# Nanobody designs against the molybdopterin synthase sulfur carrier subunit

The target was the molybdopterin synthase sulfur carrier subunit from Candidatus Bathyarchaeota archaeon.

Target sequence: MSLETKTVEIRVRLLGFLARLYGSDEITLRFDEKPRLIELLGKLAGRKRRFRRALFDEEGDLRWNILLLVNRRDVSVLDGLDTRLKDGDEVVLAPISHGS

Starting nanobody, numbered sequentially along the chain: QVQLVESGGGLVQAGGSLRLSCAASGRLEHVWSLGWFRRAPGKEREFVATIRVNSGITFYTDSVKGRFTISRDHAKNTVSLQMNSLRPEDTAVYYCAAIPVIVDDDLVLITTYWGQGTRVTVSA

Folding the sequences together gives this model.
């Protein structure tokens, strides 16, 4: 009996400069329970300060230029950062890059 | 292809108000965000405000919070920026922006369209 119950596995895709800051463009994260998106982002960022600052401002709010999708849907039409995730979900983080 | 036409710029005294308007046309079905950016003399273009098309959630740069309000008129496909309590440092060319996002299988495509800009001058 070598299998522990693995209740939630989430796939994360990083695009653009987020992938470069992180060092990978695809990460799988595992949780004992269904996480909220904010909990996933905290685990994803860990101790990577430059990556964390690319996502969040000093008040801890998501920056205006981050596209955040759960299963191809913008989190703004879901529960935002409180969106509950389930096993097999895909999360995409993409910066809005433009020549401004 | 998205076309954007700004209007409403002009000369105003400090403390005054202006309302900018942007008419959007073309392929709008994939537009994720509409917004305003500005370019002051000698500076790079900077973010001012955006509104998410589907949810209506708004974002503002810190220097304009409480003074500027972005809004969208669904019927006219327009986005507006109400600028109150204007200061000389708000002097800039203001650009309307549209940001479509297309998600196809594993592909995420993001593009920004810009208007020609409208000049706002705030005198002391």
């Amino acid at each position: 009996m070598s299998l522990e119950t693995k209740t939630v596995e989430i796939r994360v895709r990083l695009l653009g400069f987020l992938a470069r800051l992180y060092g990978s463009d695809e990460i799988t994260l595992r949780f004992d329970e269904k996480p909220r998106l904010i909990e996933l982002l905290g685990k994803l960022a860990g101790r990577k300060r430059r990556f964390r600052r690319a996502l969040f401002d000093e008040e801890g709010d998501l920056r205006w230029n981050i596209l955040l999708l759960v299963n191809r849907r913008d989190v703004s039409v879901l529960d935002g950062l409180d969106t509950r995730l389930k096993d097999g979900d895909e999360v995409v983080l993409a910066p809005i890059s433009h020549g401004s | 292809q998205v076309q954007l036409v700004e209007s409403g710029g002009g000369l105003v005294q400090a403390g005054g108000s202006l309302r900018l308007s942007c008419a959007a046309s073309g392929r709008l079905e994939h537009v994720w965000s509409l917004g305003w950016f500005r370019r002051a003399p000698g500076k790079e273009r900077e973010f001012v405000a955006t509104i998410r098309v589907n949810s209506g959630i708004t974002f503002y740069t810190d220097s304009v919070k409480g003074r500027f309000t972005i809004s969208r008129d669904h019927a006219k496909n327009t986005v507006s920026l109400q600028m109150n309590s204007l200061r000389p440092e708000d002097t800039a060319v203001y650009y309307c922006a549209a940001i479509p996002v297309i998600v196809d299988d594993d592909l995420v495509l993001i593009t920004t369209y810009w208007g020609q800009g409208t000049r706002v001058t705030v005198s002391a």

All structures and binding effects described here were computed rather than measured, so each should be read as a prediction.

## 1. D104E and D106M

With D104E and D106M in the binder's CDR3, predicted binding held steady. D104 had no consistent partner, and the longer glutamate only grazed target R72. Methionine at 106 removed a negative charge near target E90 and kept the backbone hydrogen bond to target R13, a bond that requires no particular side chain. Neither mutation was carried forward.

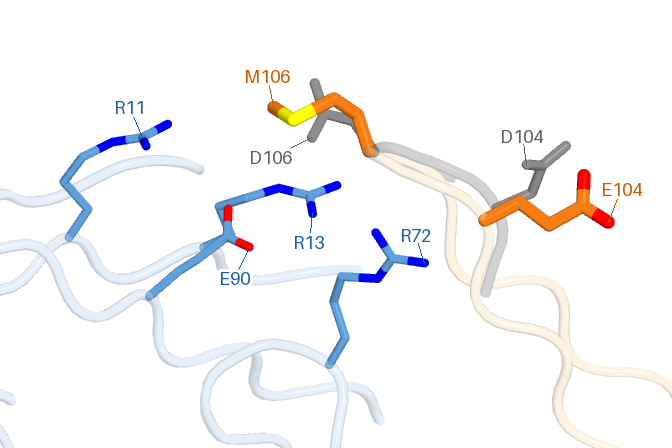
D106M and D104E near target R11, R13, R72 and E90, with old side chains in gray, new ones in orange and target residues in blue. Dashes in these pictures mark polar contacts in a single prediction; a bond that most other predictions lack is treated as absent in the text.

## 2. N54M and S55H

Our model estimated that N54M and S55H in CDR2 diminished binding. In the parent sequence, N54 brushed target V77 and S55 rested against target S76. The variant could not be placed reliably on the target, leaving its contacts unknown. Two larger side chains may have crowded this short target helix, but their effects were not separated. Both were dropped.

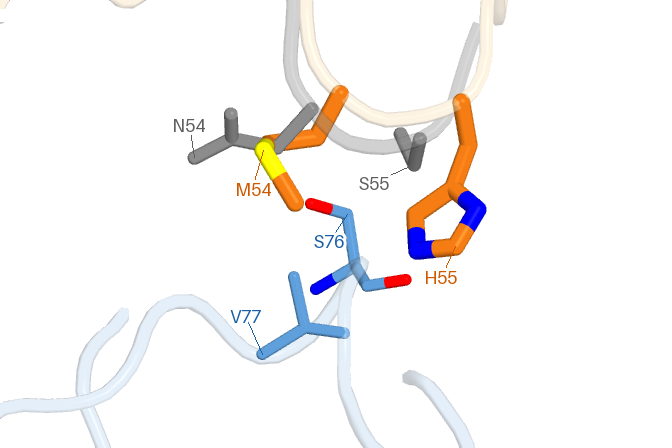
S55H and N54M beside target S76 and V77.

## 3. L109N

Following L109N in CDR3, the complex was predicted to be equally stable. Neither leucine nor asparagine engaged the target consistently, which probably explains why a polar replacement was tolerated. Elsewhere, binder F59 gained contact with target R63 and binder V103 made a backbone hydrogen bond to target R72, without evident benefit. The parent sequence was retained.

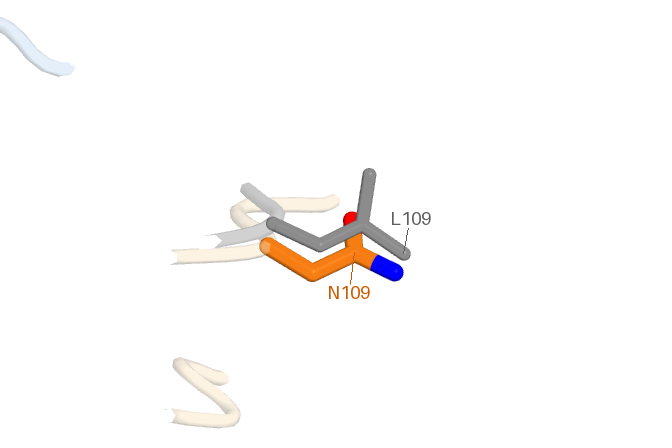
L109N, with no target residue near enough to be drawn.

## 4. W32A

Within the binder's CDR1, W32A sharply decreased predicted affinity. The tryptophan had lain against target L67, D74 and I96 and hydrogen-bonded to D74. Its indole suits such a mixed patch, offering a broad nonpolar face to the aliphatic residues and an NH to the carboxylate. Alanine supplies neither, and no dependable binding pose emerged. W32 stayed.

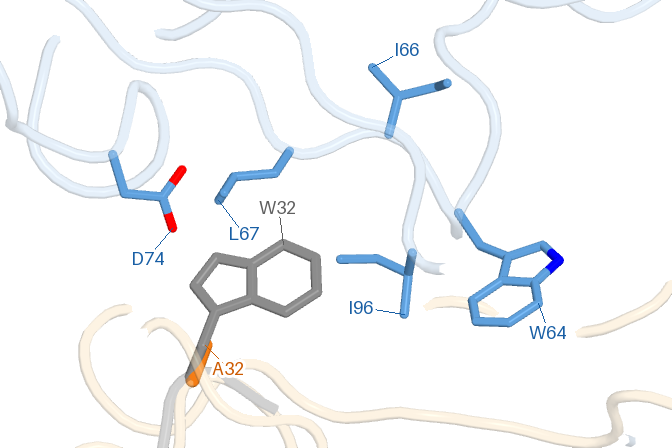
W32A laid onto the parent's pose, with target W64, I66, L67, D74 and I96.

## 5. F59S

F59S, applied to CDR2, yielded a much looser binder in the model. F59 had packed against target W64, as had binder F37, F47 and T50. Serine is too small and polar to cover an indole as a phenyl ring does, so it probably opened one side of this cluster, although the variant's placement was too uncertain to confirm that. The mutation was discarded.

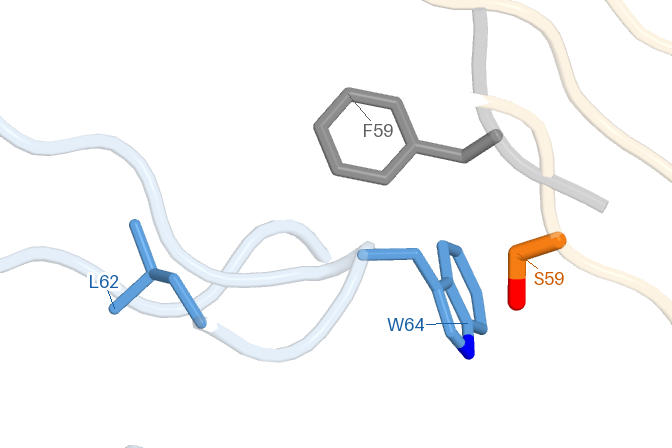
F59S with target L62 and W64.

## 6. T50V

When T50V was tried in CDR2, predicted binding rose. Both residues touched target W64. Valine has nearly the shape of threonine but carries a methyl in place of the hydroxyl, which likely made a better nonpolar match for the ring. Binder V103 also picked up a contact with target L69. This design became the parent sequence.

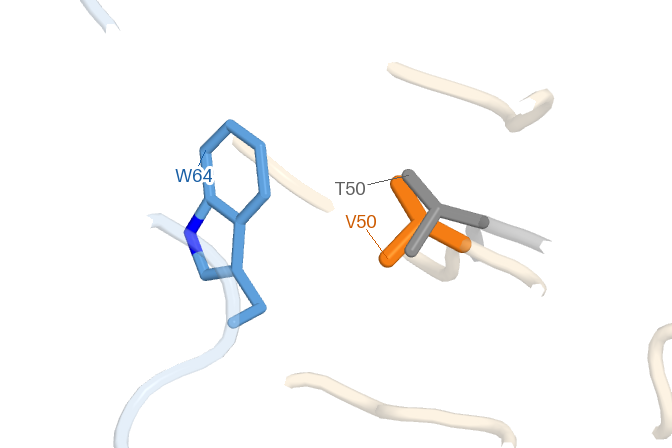
T50V next to target W64.

## 7. F59I and D104F

The model estimated that F59I in CDR2 with D104F in CDR3 weakened binding. Isoleucine still reached target W64, while phenylalanine at 104 only skimmed target R72, as the aspartate had. Given design 5, losing the flat ring at 59 was the more plausible cause, though the pair did not isolate it. Neither mutation was kept.

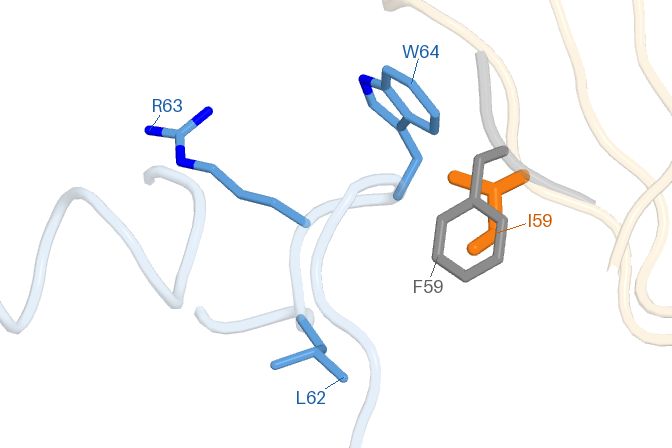
F59I with target L62, R63 and W64.

## 8. T112I

After T112I in CDR3, the modeled complex was more stable. Threonine had hydrogen-bonded to the backbone of target S97; isoleucine gave up that bond and settled against the flanking target residues I96 and H98. Burying more nonpolar surface apparently outweighed a hydrogen bond that water could also provide. The gain came even with binder D106 again close to the like charge of target E90. T112I joined T50V in the parent sequence.

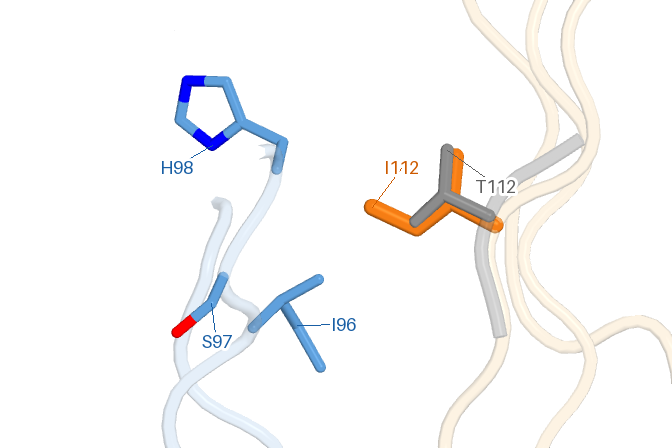
T112I alongside target I96, S97 and H98.

## 9. W32M and V108I

Within the binder, W32M in CDR1 and V108I in CDR3 greatly decreased computed affinity. Methionine touched target D74 but lost the tryptophan's hydrogen bond to it, along with the packing against target I66, L67 and I96. I108 kept the valine's contacts with target L15 and L69 and added V92. The losses at 32 seemed the likelier explanation, in line with W32A. The parent sequence was unchanged.

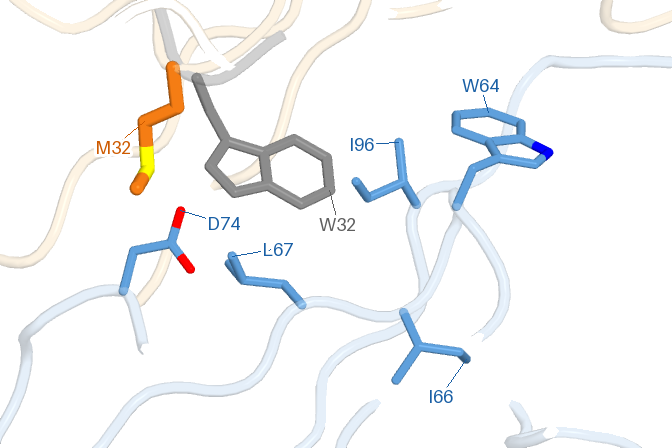
W32M with target W64, I66, L67, D74 and I96.

## 10. N54R

N54R, applied to CDR2, gave a binder predicted to match the parent sequence. Arginine leaned on target V77 just as asparagine had, and elsewhere binder D105 formed a salt bridge with target R72. Position 54 evidently had room for a long side chain, which cast some suspicion on S55H in design 2. N54R was not adopted.

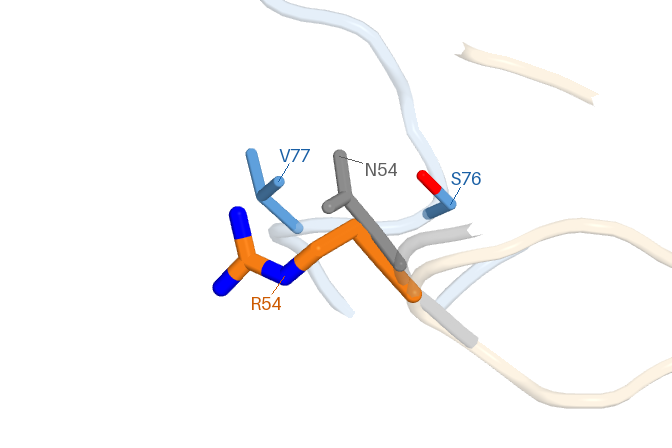
N54R beside target S76 and V77.

## 11. V103D

With V103D in CDR3, binding dropped steeply, per the model. Valine had sat against target L69 and R72. Aspartate kept both contacts and added a salt bridge and a backbone hydrogen bond to R72, while binder D105 lost its own backbone bond to that arginine. Stripping water from a carboxylate beside a leucine may have cost more than the new bonds returned. V103 was retained.

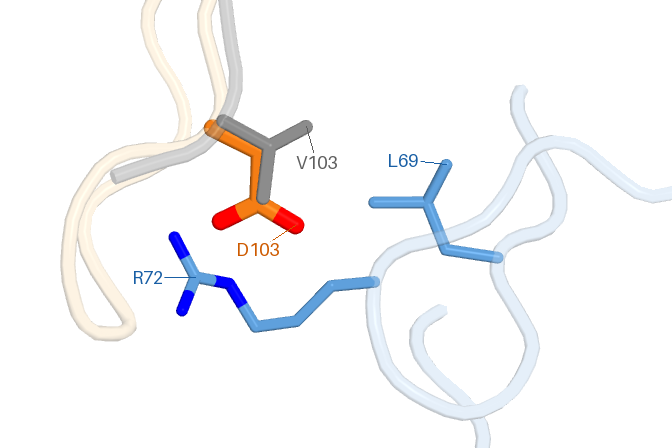
V103D with target L69 and R72.

## 12. R52F

Our model estimated that R52F in CDR2 severely diminished binding. The arginine had hydrogen-bonded to the backbone of target W64, possibly positioning that residue among the binder's nonpolar side chains. A phenyl ring cannot donate such a bond and is far less flexible. The variant found no convincing position on the target and was set aside.

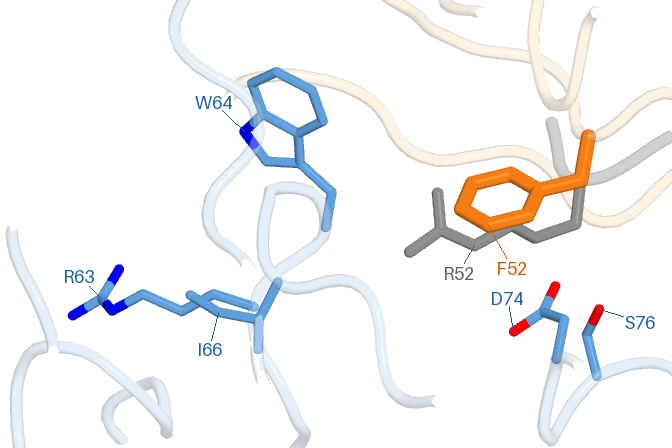
R52F near target R63, W64, I66, D74 and S76.

## 13. W32Y and D105N

Following W32Y in CDR1 and D105N in CDR3, the complex was predicted to be far less stable. Tyrosine preserved the hydrogen bond to target D74 and the contacts with target L67 and I96, but no longer reached I66. Binder I112 also lost touch with target I96. N105 kept the backbone bond to target R72, so the smaller ring at 32 was the stronger suspect, although these modest changes did not fully explain so large a loss. Both mutations were dropped.

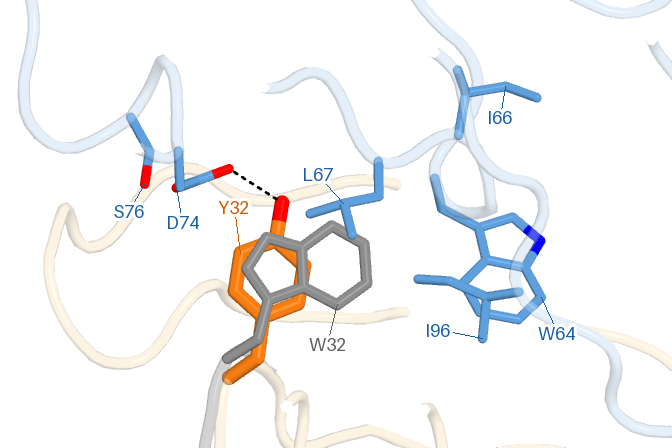
W32Y with target W64, I66, L67, D74, S76 and I96.

## 14. F59E

Within CDR2, F59E greatly decreased the binder's expected affinity. In the parent sequence, F59 lay against target R63 and W64. Glutamate could in principle pair with that arginine, but no trustworthy pose was obtained. Together with the serine and isoleucine variants, this suggested that the site favored aromatic packing over complementary charge. F59 stayed.

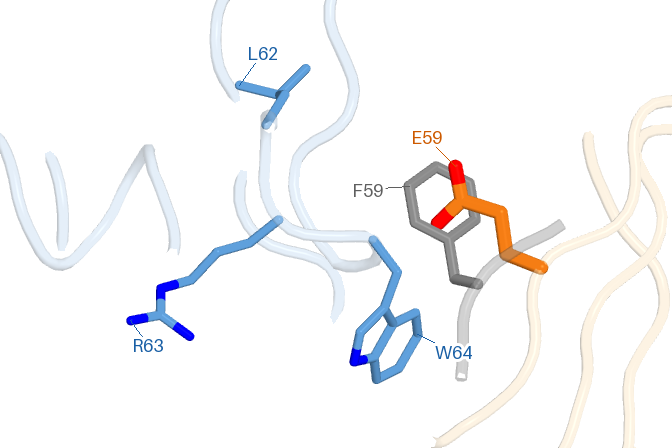
F59E near target L62, R63 and W64.

## 15. P100V

P100V, applied to CDR3, yielded a tighter binder in the model. Neither residue made lasting contact with the target, so contacts did not explain the gain. Releasing proline's backbone constraint might have helped seat the neighboring binder residues I99 and V101 against target I96 and L67. P100V was added to the parent sequence.

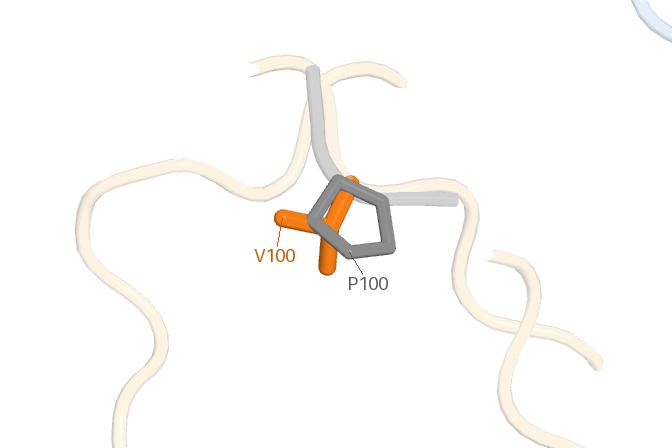
P100V, with no target residue close enough to show.

## 16. V108I

When V108I was tried alone in CDR3, predicted binding held steady. In this parent sequence the valine touched target L15, whereas isoleucine met target L69 and V92, apparently an even trade of nonpolar surface. Although the parent had since gained P100V, this result pointed further to W32M as the source of the loss in design 9. V108I was not kept.

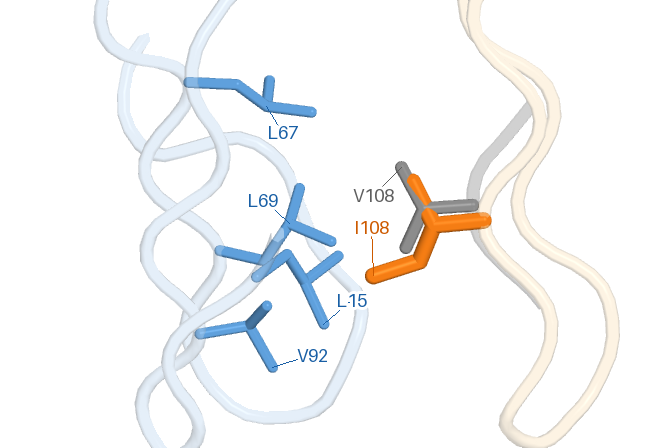
V108I with target L15, L67, L69 and V92.

## 17. S55N and D105G

Our model estimated that S55N in CDR2 with D105G in CDR3 boosted binding. N55 remained against target S76, and neighboring binder N54 gained a hydrogen bond to that serine. D105 had only grazed target R72 in this parent; glycine made a backbone hydrogen bond to it, and binder D106 gained a salt bridge to the same arginine. Glycine's flexibility may have let the loop fit more closely, but neither mutation could be credited alone. Both were carried forward.

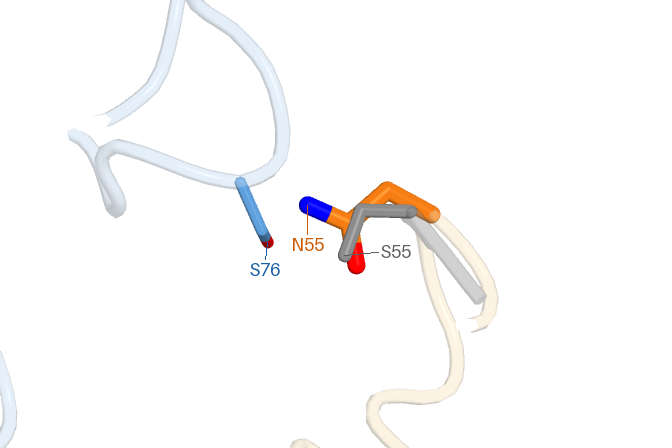
S55N next to target S76.

## The best design

Design 17 was the best overall and was predicted to bind far better than the starting nanobody. It carried T50V, S55N, P100V, D105G and T112I.

Final sequence: QVQLVESGGGLVQAGGSLRLSCAASGRLEHVWSLGWFRRAPGKEREFVAVIRVNNGITFYTDSVKGRFTISRDHAKNTVSLQMNSLRPEDTAVYYCAAIVVIVDGDLVLITIYWGQGTRVTVSA

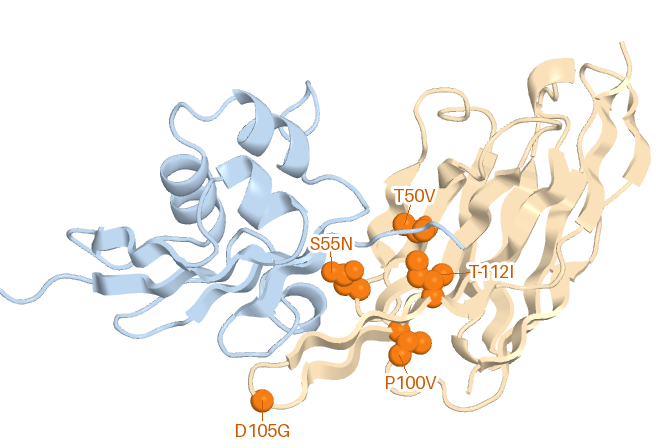
The whole final complex, with the target in pale blue, the binder in pale orange and the side chains that differ from the start as orange spheres.

## What this target wants from a binder

The predictions favored a nonpolar, largely aromatic surround for target W64, built from binder F37, F47, V50 and F59, with R52 hydrogen-bonding to the target backbone. They also favored tryptophan at binder position 32, the only residue tried there that covered target I66, L67 and I96 while bonding to D74.

In CDR3, the preferred design used aliphatic side chains: V103 against target L69 and R72, valine at 108 (where isoleucine did equally well), and I112 against target I96 and H98. Binder I99, V101, I110 and framework W114 extended this packing but, like F37 and F47, were never varied. Valine was preferred to proline at 100. Asparagine at 55 and glycine at 105 were favored as a pair, accompanied by new polar bonds to target S76 and R72. Binder positions 54, 104, 106 and 109 each tolerated a substitution.

The predictions argued against shrinking binder W32, removing the ring of F59, exchanging R52 for a nonpolar ring, or putting a negative charge at 59 or 103, even with a target arginine nearby.